# Substitutions in a minibinder designed against an Enterobacterales DUF1311 domain-containing protein

Target, a DUF1311 domain-containing protein from Enterobacterales: MKKRLLLALTLTALQMSSHAGAAANCSLATSDNEMSACATGNKNQAEQALNKEYAAAKQRIGQAYRNDQALGKQYLDTLLNAQRGWLKYRDGQCELEAFLAEEGSSANRALINDCVARLDNDRISQLKGMPYQ

Starting design, a 90-residue minibinder: SRRERDRAYMELFRRYYDYLKRDFDRLVAENAGLKNPAYDGYVEKFRAVLAEAKARLPGANVSPATNEKIAFYLLRLTWILREMEAIAAQ

The two are predicted to dock like this:
Amino acid sequence: MKKRLLLALTLTALQMSSHAGAAANCSLATSDNEMSACATGNKNQAEQALNKEYAAAKQRIGQAYRNDQALGKQYLDTLLNAQRGWLKYRDGQCELEAFLAEEGSSANRALINDCVARLDNDRISQLKGMPYQ
Amino acid sequence: SRRERDRAYMELFRRYYDYLKRDFDRLVAENAGLKNPAYDGYVEKFRAVLAEAKARLPGANVSPATNEKIAFYLLRLTWILREMEAIAAQ
């Protein structure tokens, strides 16, 4: 006599609260206010992703050099110096790209934020390739 | 006059945006937002329009307020091109 225990699993559809942390499709924005908000959101998301990937790159470097901690430290110090120089480059470049709009205007901020998001994503791709071995 | 230049440049950049937006919306609708070989030719067209728009920026020939509106049109063009490139790269 075999008893089969049938567990009826009711799958409740989980409605995920949308969009927190996802890049917005800014091509759908039609007003200046919508564009400004979209550029700000994408910049904030890219900043979070950059910080996350920088931390992940440090962990990969530490693991790759676990048997030569002096060389691993030298790699991490070089990366820190490179990251600081890159941040100075990024901020200057984005100010230049936004130069057509008056400093302090919403258009200037939107252009800066769009540039920052783009350059952050480019840097994330470079960080994902580390360590270079 | 400055007022005439402001109006002419606003109309020029609005026409760049309307031109690309019309084609972009049609292509996305026709292909349900999915990759299609038709997008490759339009990416080059969109790049050319954005490059022309950048070459025609009026600088000090228009008011600061007009330059702010032009900057938003330029950003719209940039975002349309970026989305088209992303679809083509799928």

All structures and outcomes described here were computed, and none was measured.

Design 1. W79R and R82H were modeled together in the binder's third helix, and they appeared to impair binding greatly. Trp79 had rested against target Cys26, Ser27, Met35 and Ala39 and hydrogen-bonded to Asp114. Arg79 formed a salt bridge with Asp114 but lost Ala39, while His82 gave up the bridge that Arg82 had made to the same aspartate. Either change could have caused the decline.

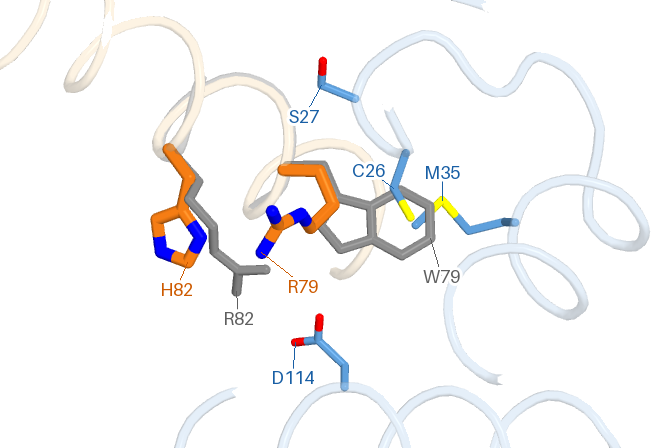
W79R and R82H near target Cys26, Ser27, Met35 and Asp114, with old side chains in gray, new ones in orange and target residues in blue. In every panel, a dashed line is a polar contact in that particular model; the discussion ignores those that don't recur across predictions.

Design 2. The F72Q/R82N variant was dropped, as it was predicted to bind worse than the starting design. Phe72 had covered target Asp32, Met35, Ser106, Ala107 and Ala110, whereas Gln72 only touched Met35 and hydrogen-bonded to Asp32. Asn82 did not replace the salt bridge to target Asp114. The binder shifted, and its Lys69 and Arg76 lost their bridges to Asp32. The effects of the two substitutions could not be separated.

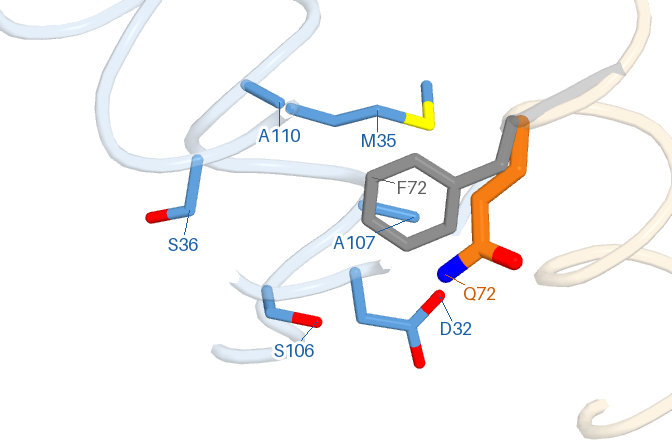
F72Q with target Asp32, Met35, Ser36, Ser106, Ala107 and Ala110.

Design 3. The F72V/E83S variant was set against the starting design, and its predicted binding was far inferior. Of the target surface under Phe72, the small valine reached only Met35. Ser83 hydrogen-bonded to target Asn25 and Ser27, which Glu83 had merely grazed. The binder moved, meeting target Leu100 with Tyr9 and Phe13 in place of Leu57 and Ala71. Loss of the aromatic ring was a plausible cause, although neither substitution was examined alone.

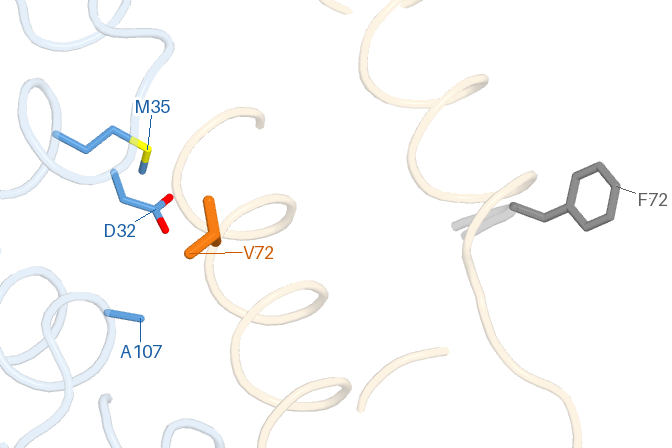
F72V with target Asp32, Met35 and Ala107.

Design 4. Modeling of L74V, in the third helix, suggested that binding was essentially unaffected. Val74 settled against target Leu100, which Leu74 had only brushed. This closer nonpolar contact brought no evident benefit, and the leucine was retained.

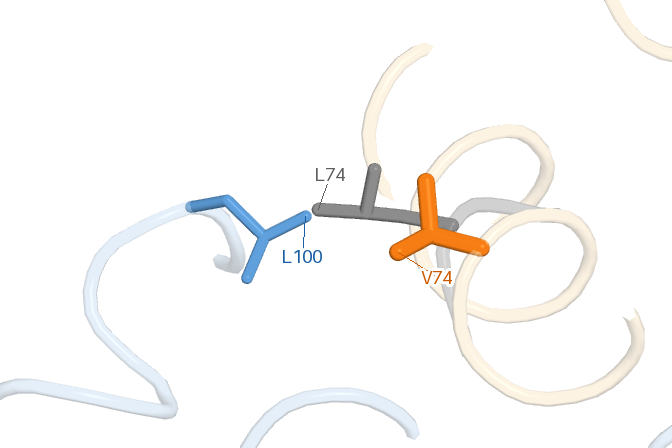
L74V with target Leu100.

Design 5. The F72E variant was set aside, with weaker predicted binding. Glu72 still touched target Met35 but lost Ser106, Ala107 and Ala110, and it placed a negative charge beside Asp32. Binder Phe24 gained target Ser27, while binder Leu57 left Leu100. As a lone substitution, this showed that position 72 mattered in itself, probably through the surface covered by the ring, with charge repulsion a possible added cost.

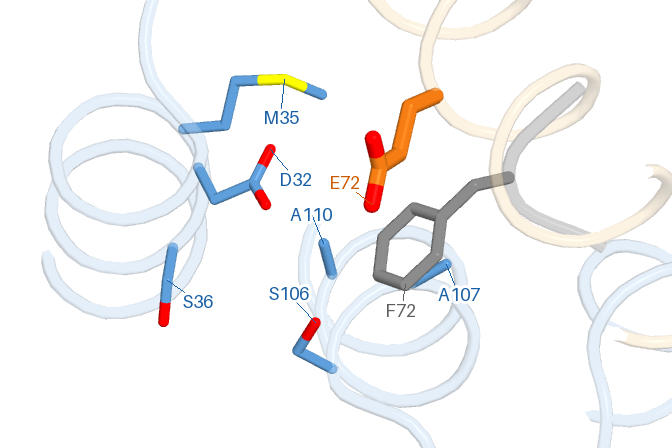
F72E with target Asp32, Met35, Ser36, Ser106, Ala107 and Ala110.

Design 6. Compared with the starting design, the N67E variant was computed to bind less well. Both asparagine and glutamate at this third-helix position made only glancing contact with target Leu100, so the contacts did not explain the result.

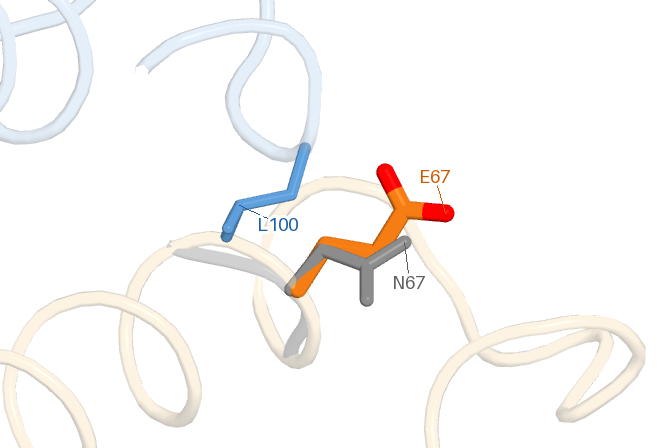
N67E with target Leu100.

Design 7. A60G was modeled in a binder loop and appeared to leave binding about the same. Neither residue made persistent contact with the target, consistent with a methyl group that contributed little to the interface. The starting design remained the best design so far.

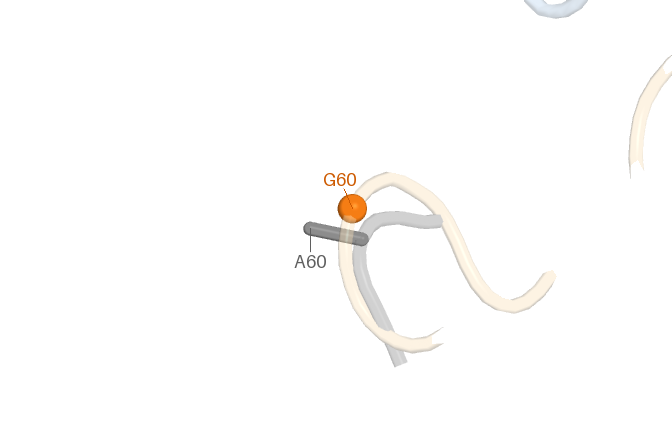
A60G, with no target residue close enough to be drawn.

Design 8. The F72W/R76H variant was kept, as it was predicted to bind better. Trp72 preserved the target contacts of Phe72, extended to Ser36 and hydrogen-bonded to Asp32. Arg76 had formed a salt bridge with target Asp32 and a hydrogen bond to the Thr30 backbone. His76 instead bonded to the backbone of Ser27 and Ala29 and lay against Ser27 and Met35. Binder Phe24 also met Ser27. This comparison could not apportion the gain, and both substitutions were carried into the new best design so far.

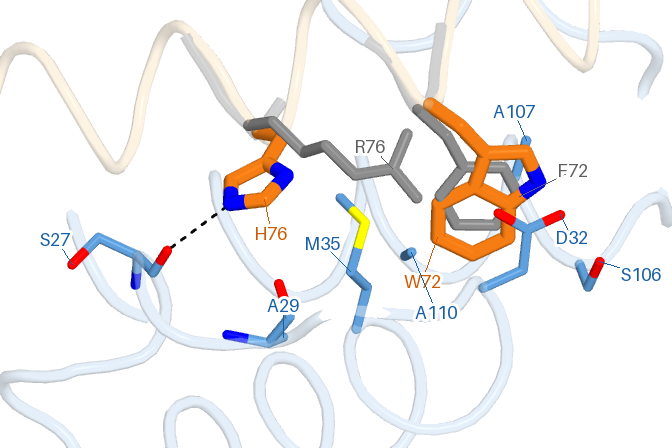
F72W and R76H with target Ser27, Ala29, Asp32, Met35, Ser106, Ala107 and Ala110.

Design 9. The R82L variant was set against design 8, and its modeled binding was much poorer. Leu82 had no lasting target contact, so the salt bridge to Asp114 disappeared, as did the contact between binder Phe24 and target Ser27. Arg82 had lain near the like-charged target Arg118, but its attraction to Asp114 evidently outweighed any repulsion.

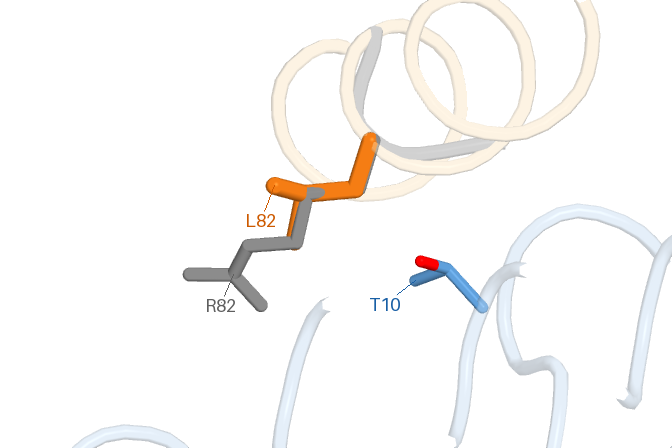
R82L with target Thr10.

Design 10. L75S was modeled next, and it appeared to impair binding severely. Leu75, in the third helix, had fitted against target Met35, Ala110, Leu111 and Asp114. The serine variant could not be placed reliably on the target, so its contacts were unknown. A small polar side chain presumably could not fill this largely hydrophobic patch.

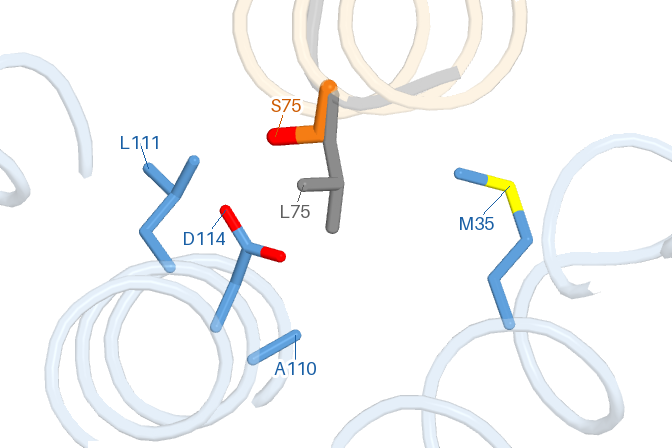
L75S overlaid on the earlier design's pose, with target Met35, Ala110, Leu111 and Asp114.

Design 11. The W72F variant was retained, with better predicted binding than design 8. The restored Phe72 lay against target Asp32, Met35, Ser106 and Ala107, without the tryptophan's hydrogen bond or its contacts with Ser36 and Ala110. Elsewhere, binder Phe13 met target Leu100, Tyr42 hydrogen-bonded to target Asn25, and Glu68 bonded to the target backbone at Ser106, while the Phe24 contact was lost and Ala71 loosened from Leu100. The smaller ring may have let the binder seat more favorably. This new best design so far differed from the start only by R76H, which identified the histidine as beneficial.

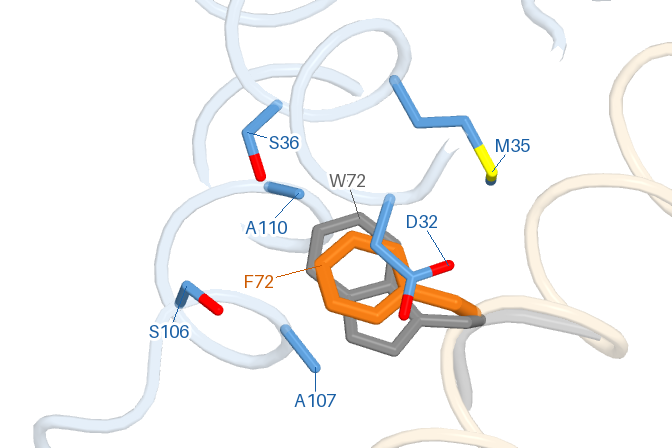
W72F with target Asp32, Met35, Ser36, Ser106, Ala107 and Ala110.

Design 12. Against design 11, the predicted binding of the W79K variant was inferior. Lys79 still touched target Cys26, Ser27 and Met35 and formed a salt bridge with Asp114, but it did not reach Ala39. The binder shifted, gaining some contacts but losing those that Phe13, Tyr42 and Glu68 had just acquired. As with arginine in design 1, a flexible cation seemed a poor replacement for the broad indole ring, even beside an aspartate.

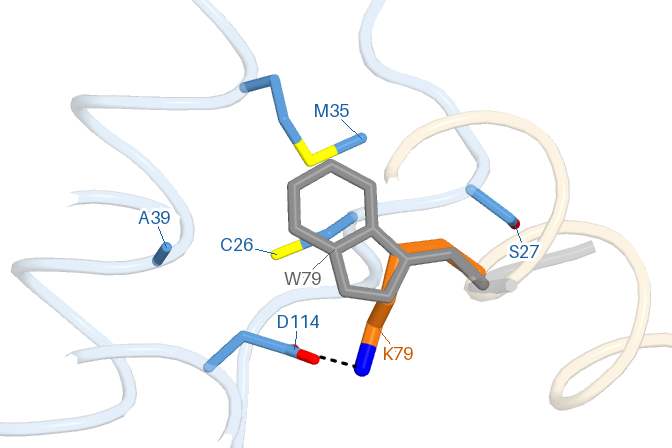
W79K with target Cys26, Ser27, Met35, Ala39 and Asp114.

Design 13. E83R was modeled in the third helix and appeared to weaken binding. Glu83 had rested on target Asn25, whereas Arg83 only skimmed Asn25 and Ser27. Binder Ala71 regained target Leu100, but the Phe13 contact and the hydrogen bonds from Tyr42 to Asn25 and from Glu68 to the Ser106 backbone were lost. The longer, oppositely charged side chain may have unsettled this edge of the interface.

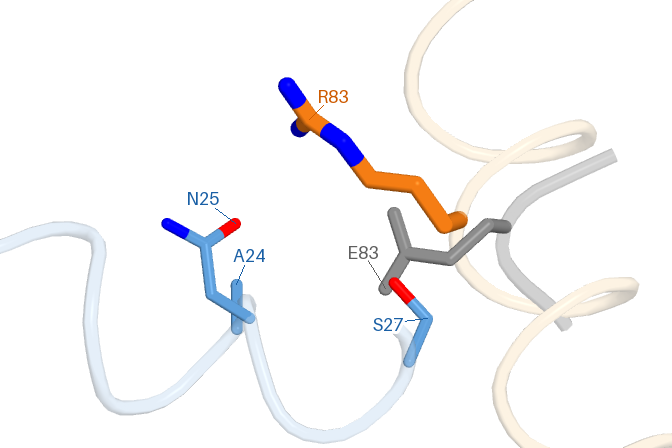
E83R with target Ala24, Asn25 and Ser27.

Design 14. The K69R/F72N variant was discarded, being predicted to bind far worse. Arg69 kept the positive charge of Lys69 but not its salt bridge to target Asp32. Asn72 hydrogen-bonded to Asp32 and touched Met35, leaving Ser106 and Ala107 uncovered. The binder moved, bringing its Glu68 near the like-charged target Glu102. The result matched the other nonaromatic residues at position 72, although K69R may have contributed.

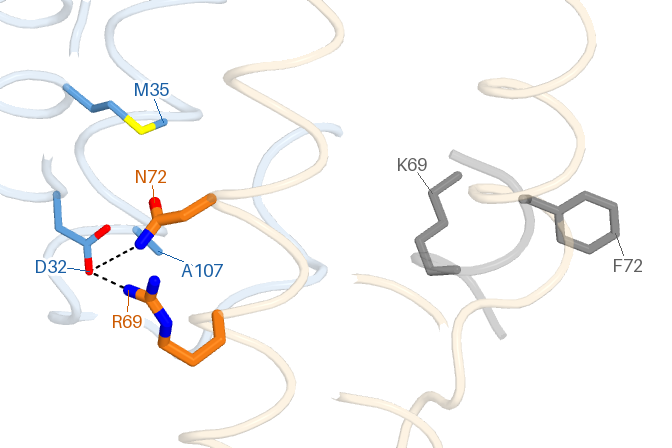
F72N and K69R with target Asp32, Met35 and Ala107.

Design 15. The R82L variant was examined again, now against design 11, and its computed binding was inferior. Leucine once more left target Asp114 without its salt bridge. The binder shifted, and Phe13, Tyr42 and Lys69 lost their interactions with target Leu100, Asn25 and Asp32, respectively. The penalty was smaller than in design 9, but arginine was favored with either ring at position 72.

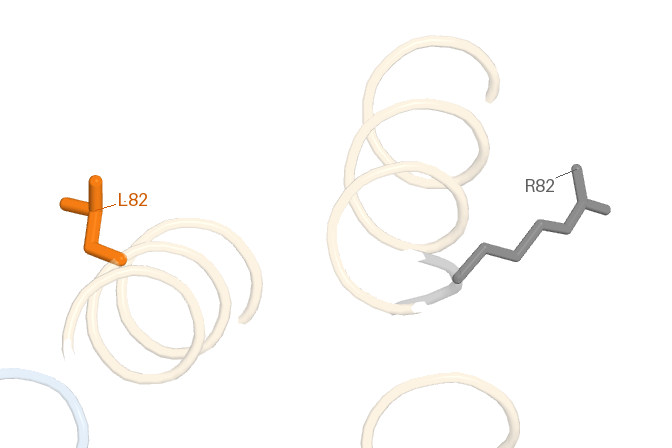
R82L, with no target residue close enough to be drawn.

Design 16. When R82E was modeled, binding appeared to be greatly impaired. The charge reversal replaced the salt bridge to target Asp114 with a close approach of like charges, and Glu82 formed no compensating bridge to Arg118. The binder moved, and its Tyr42 and Glu83 parted from target Asn25. Repulsion added to the lost attraction could explain why glutamate fared worse than leucine in the same background.

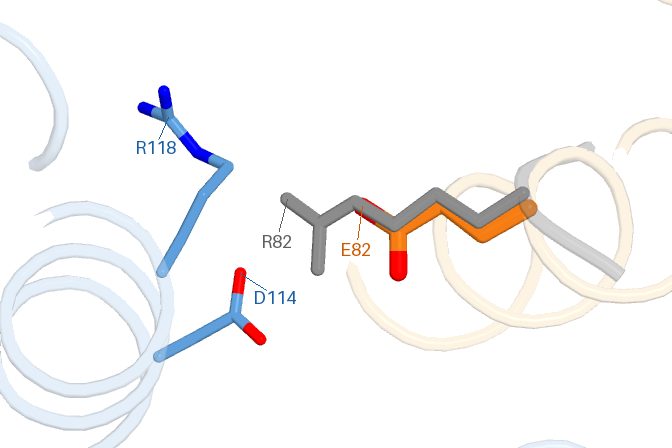
R82E with target Asp114 and Arg118.

Design 17. The A71D variant was dropped, with much weaker predicted binding. Ala71 had lightly touched target Leu100, Ala101 and Ala107, and Asp71 pressed against Ala107. Binder Phe13 lost Leu100, and Tyr42 and Glu83 lost target Asn25. A carboxylate was probably costly in this close, nonpolar setting, where it would shed water without gaining a charged partner.

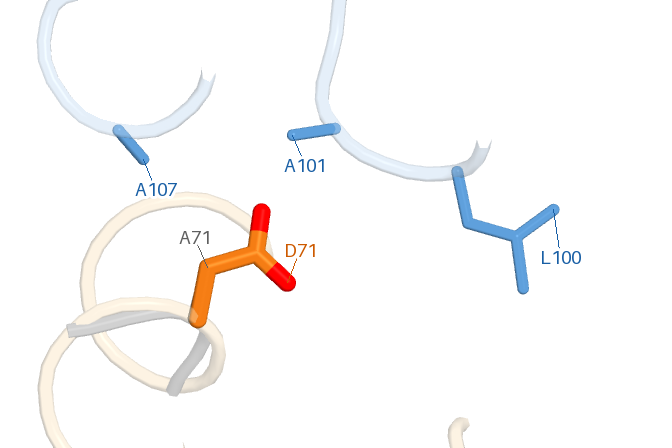
A71D with target Leu100, Ala101 and Ala107.

Design 18. The R2S/E68Y variant was set against the best design so far, and its predicted binding was poorer. Ser2, in the first helix, lacked the salt bridge from Arg2 to target Glu102. Tyr68 lay against target Ser105 and Ala107 and still hydrogen-bonded to Ser106, but it lost the glutamate's bonds to the backbone of Ser106 and Ala107. The binder shifted, and the bridge from its Lys69 to target Asp32 broke. Either substitution could have been responsible.

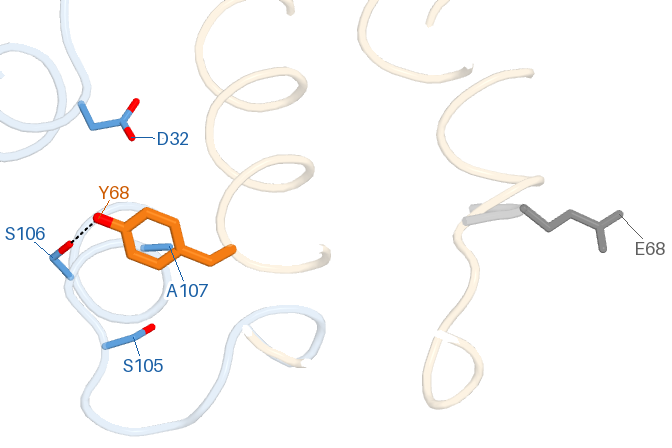
E68Y with target Asp32, Ser105, Ser106 and Ala107.

Design 19. F13L was modeled in the first helix, and it appeared to enhance binding. Leu13 lay against target Leu100, as Phe13 had. The aliphatic side chain may have fitted its neighbors better, but the contacts themselves did not account for the gain. The substitution was kept.

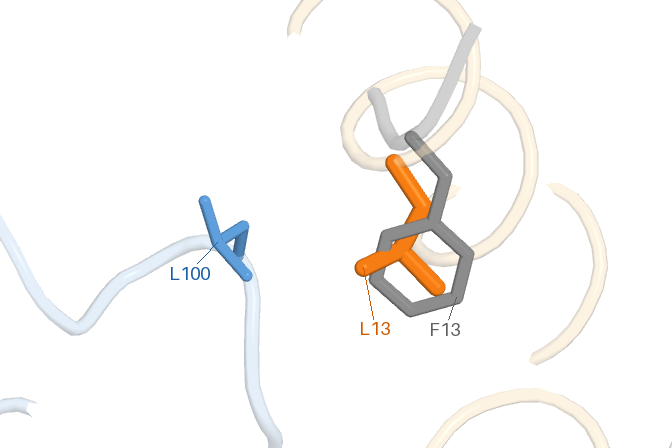
F13L with target Leu100.

Design 19 was the best design overall. It differed from the starting design by F13L and R76H, was predicted to bind far better, and had a confidently modeled interface.

Final design: SRRERDRAYMELLRRYYDYLKRDFDRLVAENAGLKNPAYDGYVEKFRAVLAEAKARLPGANVSPATNEKIAFYLLHLTWILREMEAIAAQ

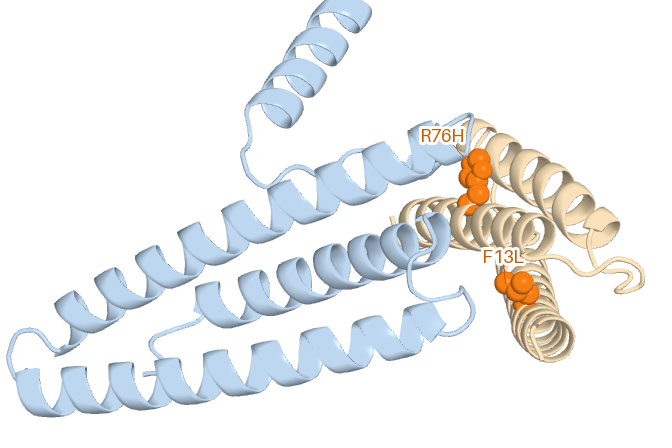
The final complex, with the target in pale blue, the binder in pale orange and the side chains that differ from the start as orange spheres.

For this target, the predictions favored a binder whose third helix laid large, mostly nonpolar side chains around target Met35. Position 75 called for a hydrophobic residue, here leucine, against Met35, Ala110 and Leu111. Position 79 favored tryptophan, which spanned Cys26 to Ala39 while hydrogen-bonding to Asp114. Position 72 favored an aromatic ring reaching from Asp32 and Met35 to Ser106 and Ala107, with phenylalanine preferred to tryptophan when His76 was present.

Among the polar positions, the predictions favored arginine at 82 to pair with target Asp114, and histidine over arginine at 76, beside the Ser27 backbone. The best design also retained salt bridges from Lys69 to target Asp32 and from Arg2 to target Glu102, along with hydrogen bonds from Glu68 to the target backbone and from Tyr42 to target Asn25, although their individual value was not established. Target Leu100 was covered by Tyr9, Leu12, Leu13 and Tyr16 of the first helix, with leucine preferred to phenylalanine at 13.

The predictions disfavored small or polar replacements for Phe72 and Leu75, cations in place of Trp79, and every replacement tried for Arg82. They also disfavored acidic residues at binder positions 67, 71, 72 and 82, and arginine at 83. In these models, a new hydrogen bond or salt bridge did not make up for the loss of a well-fitted ring.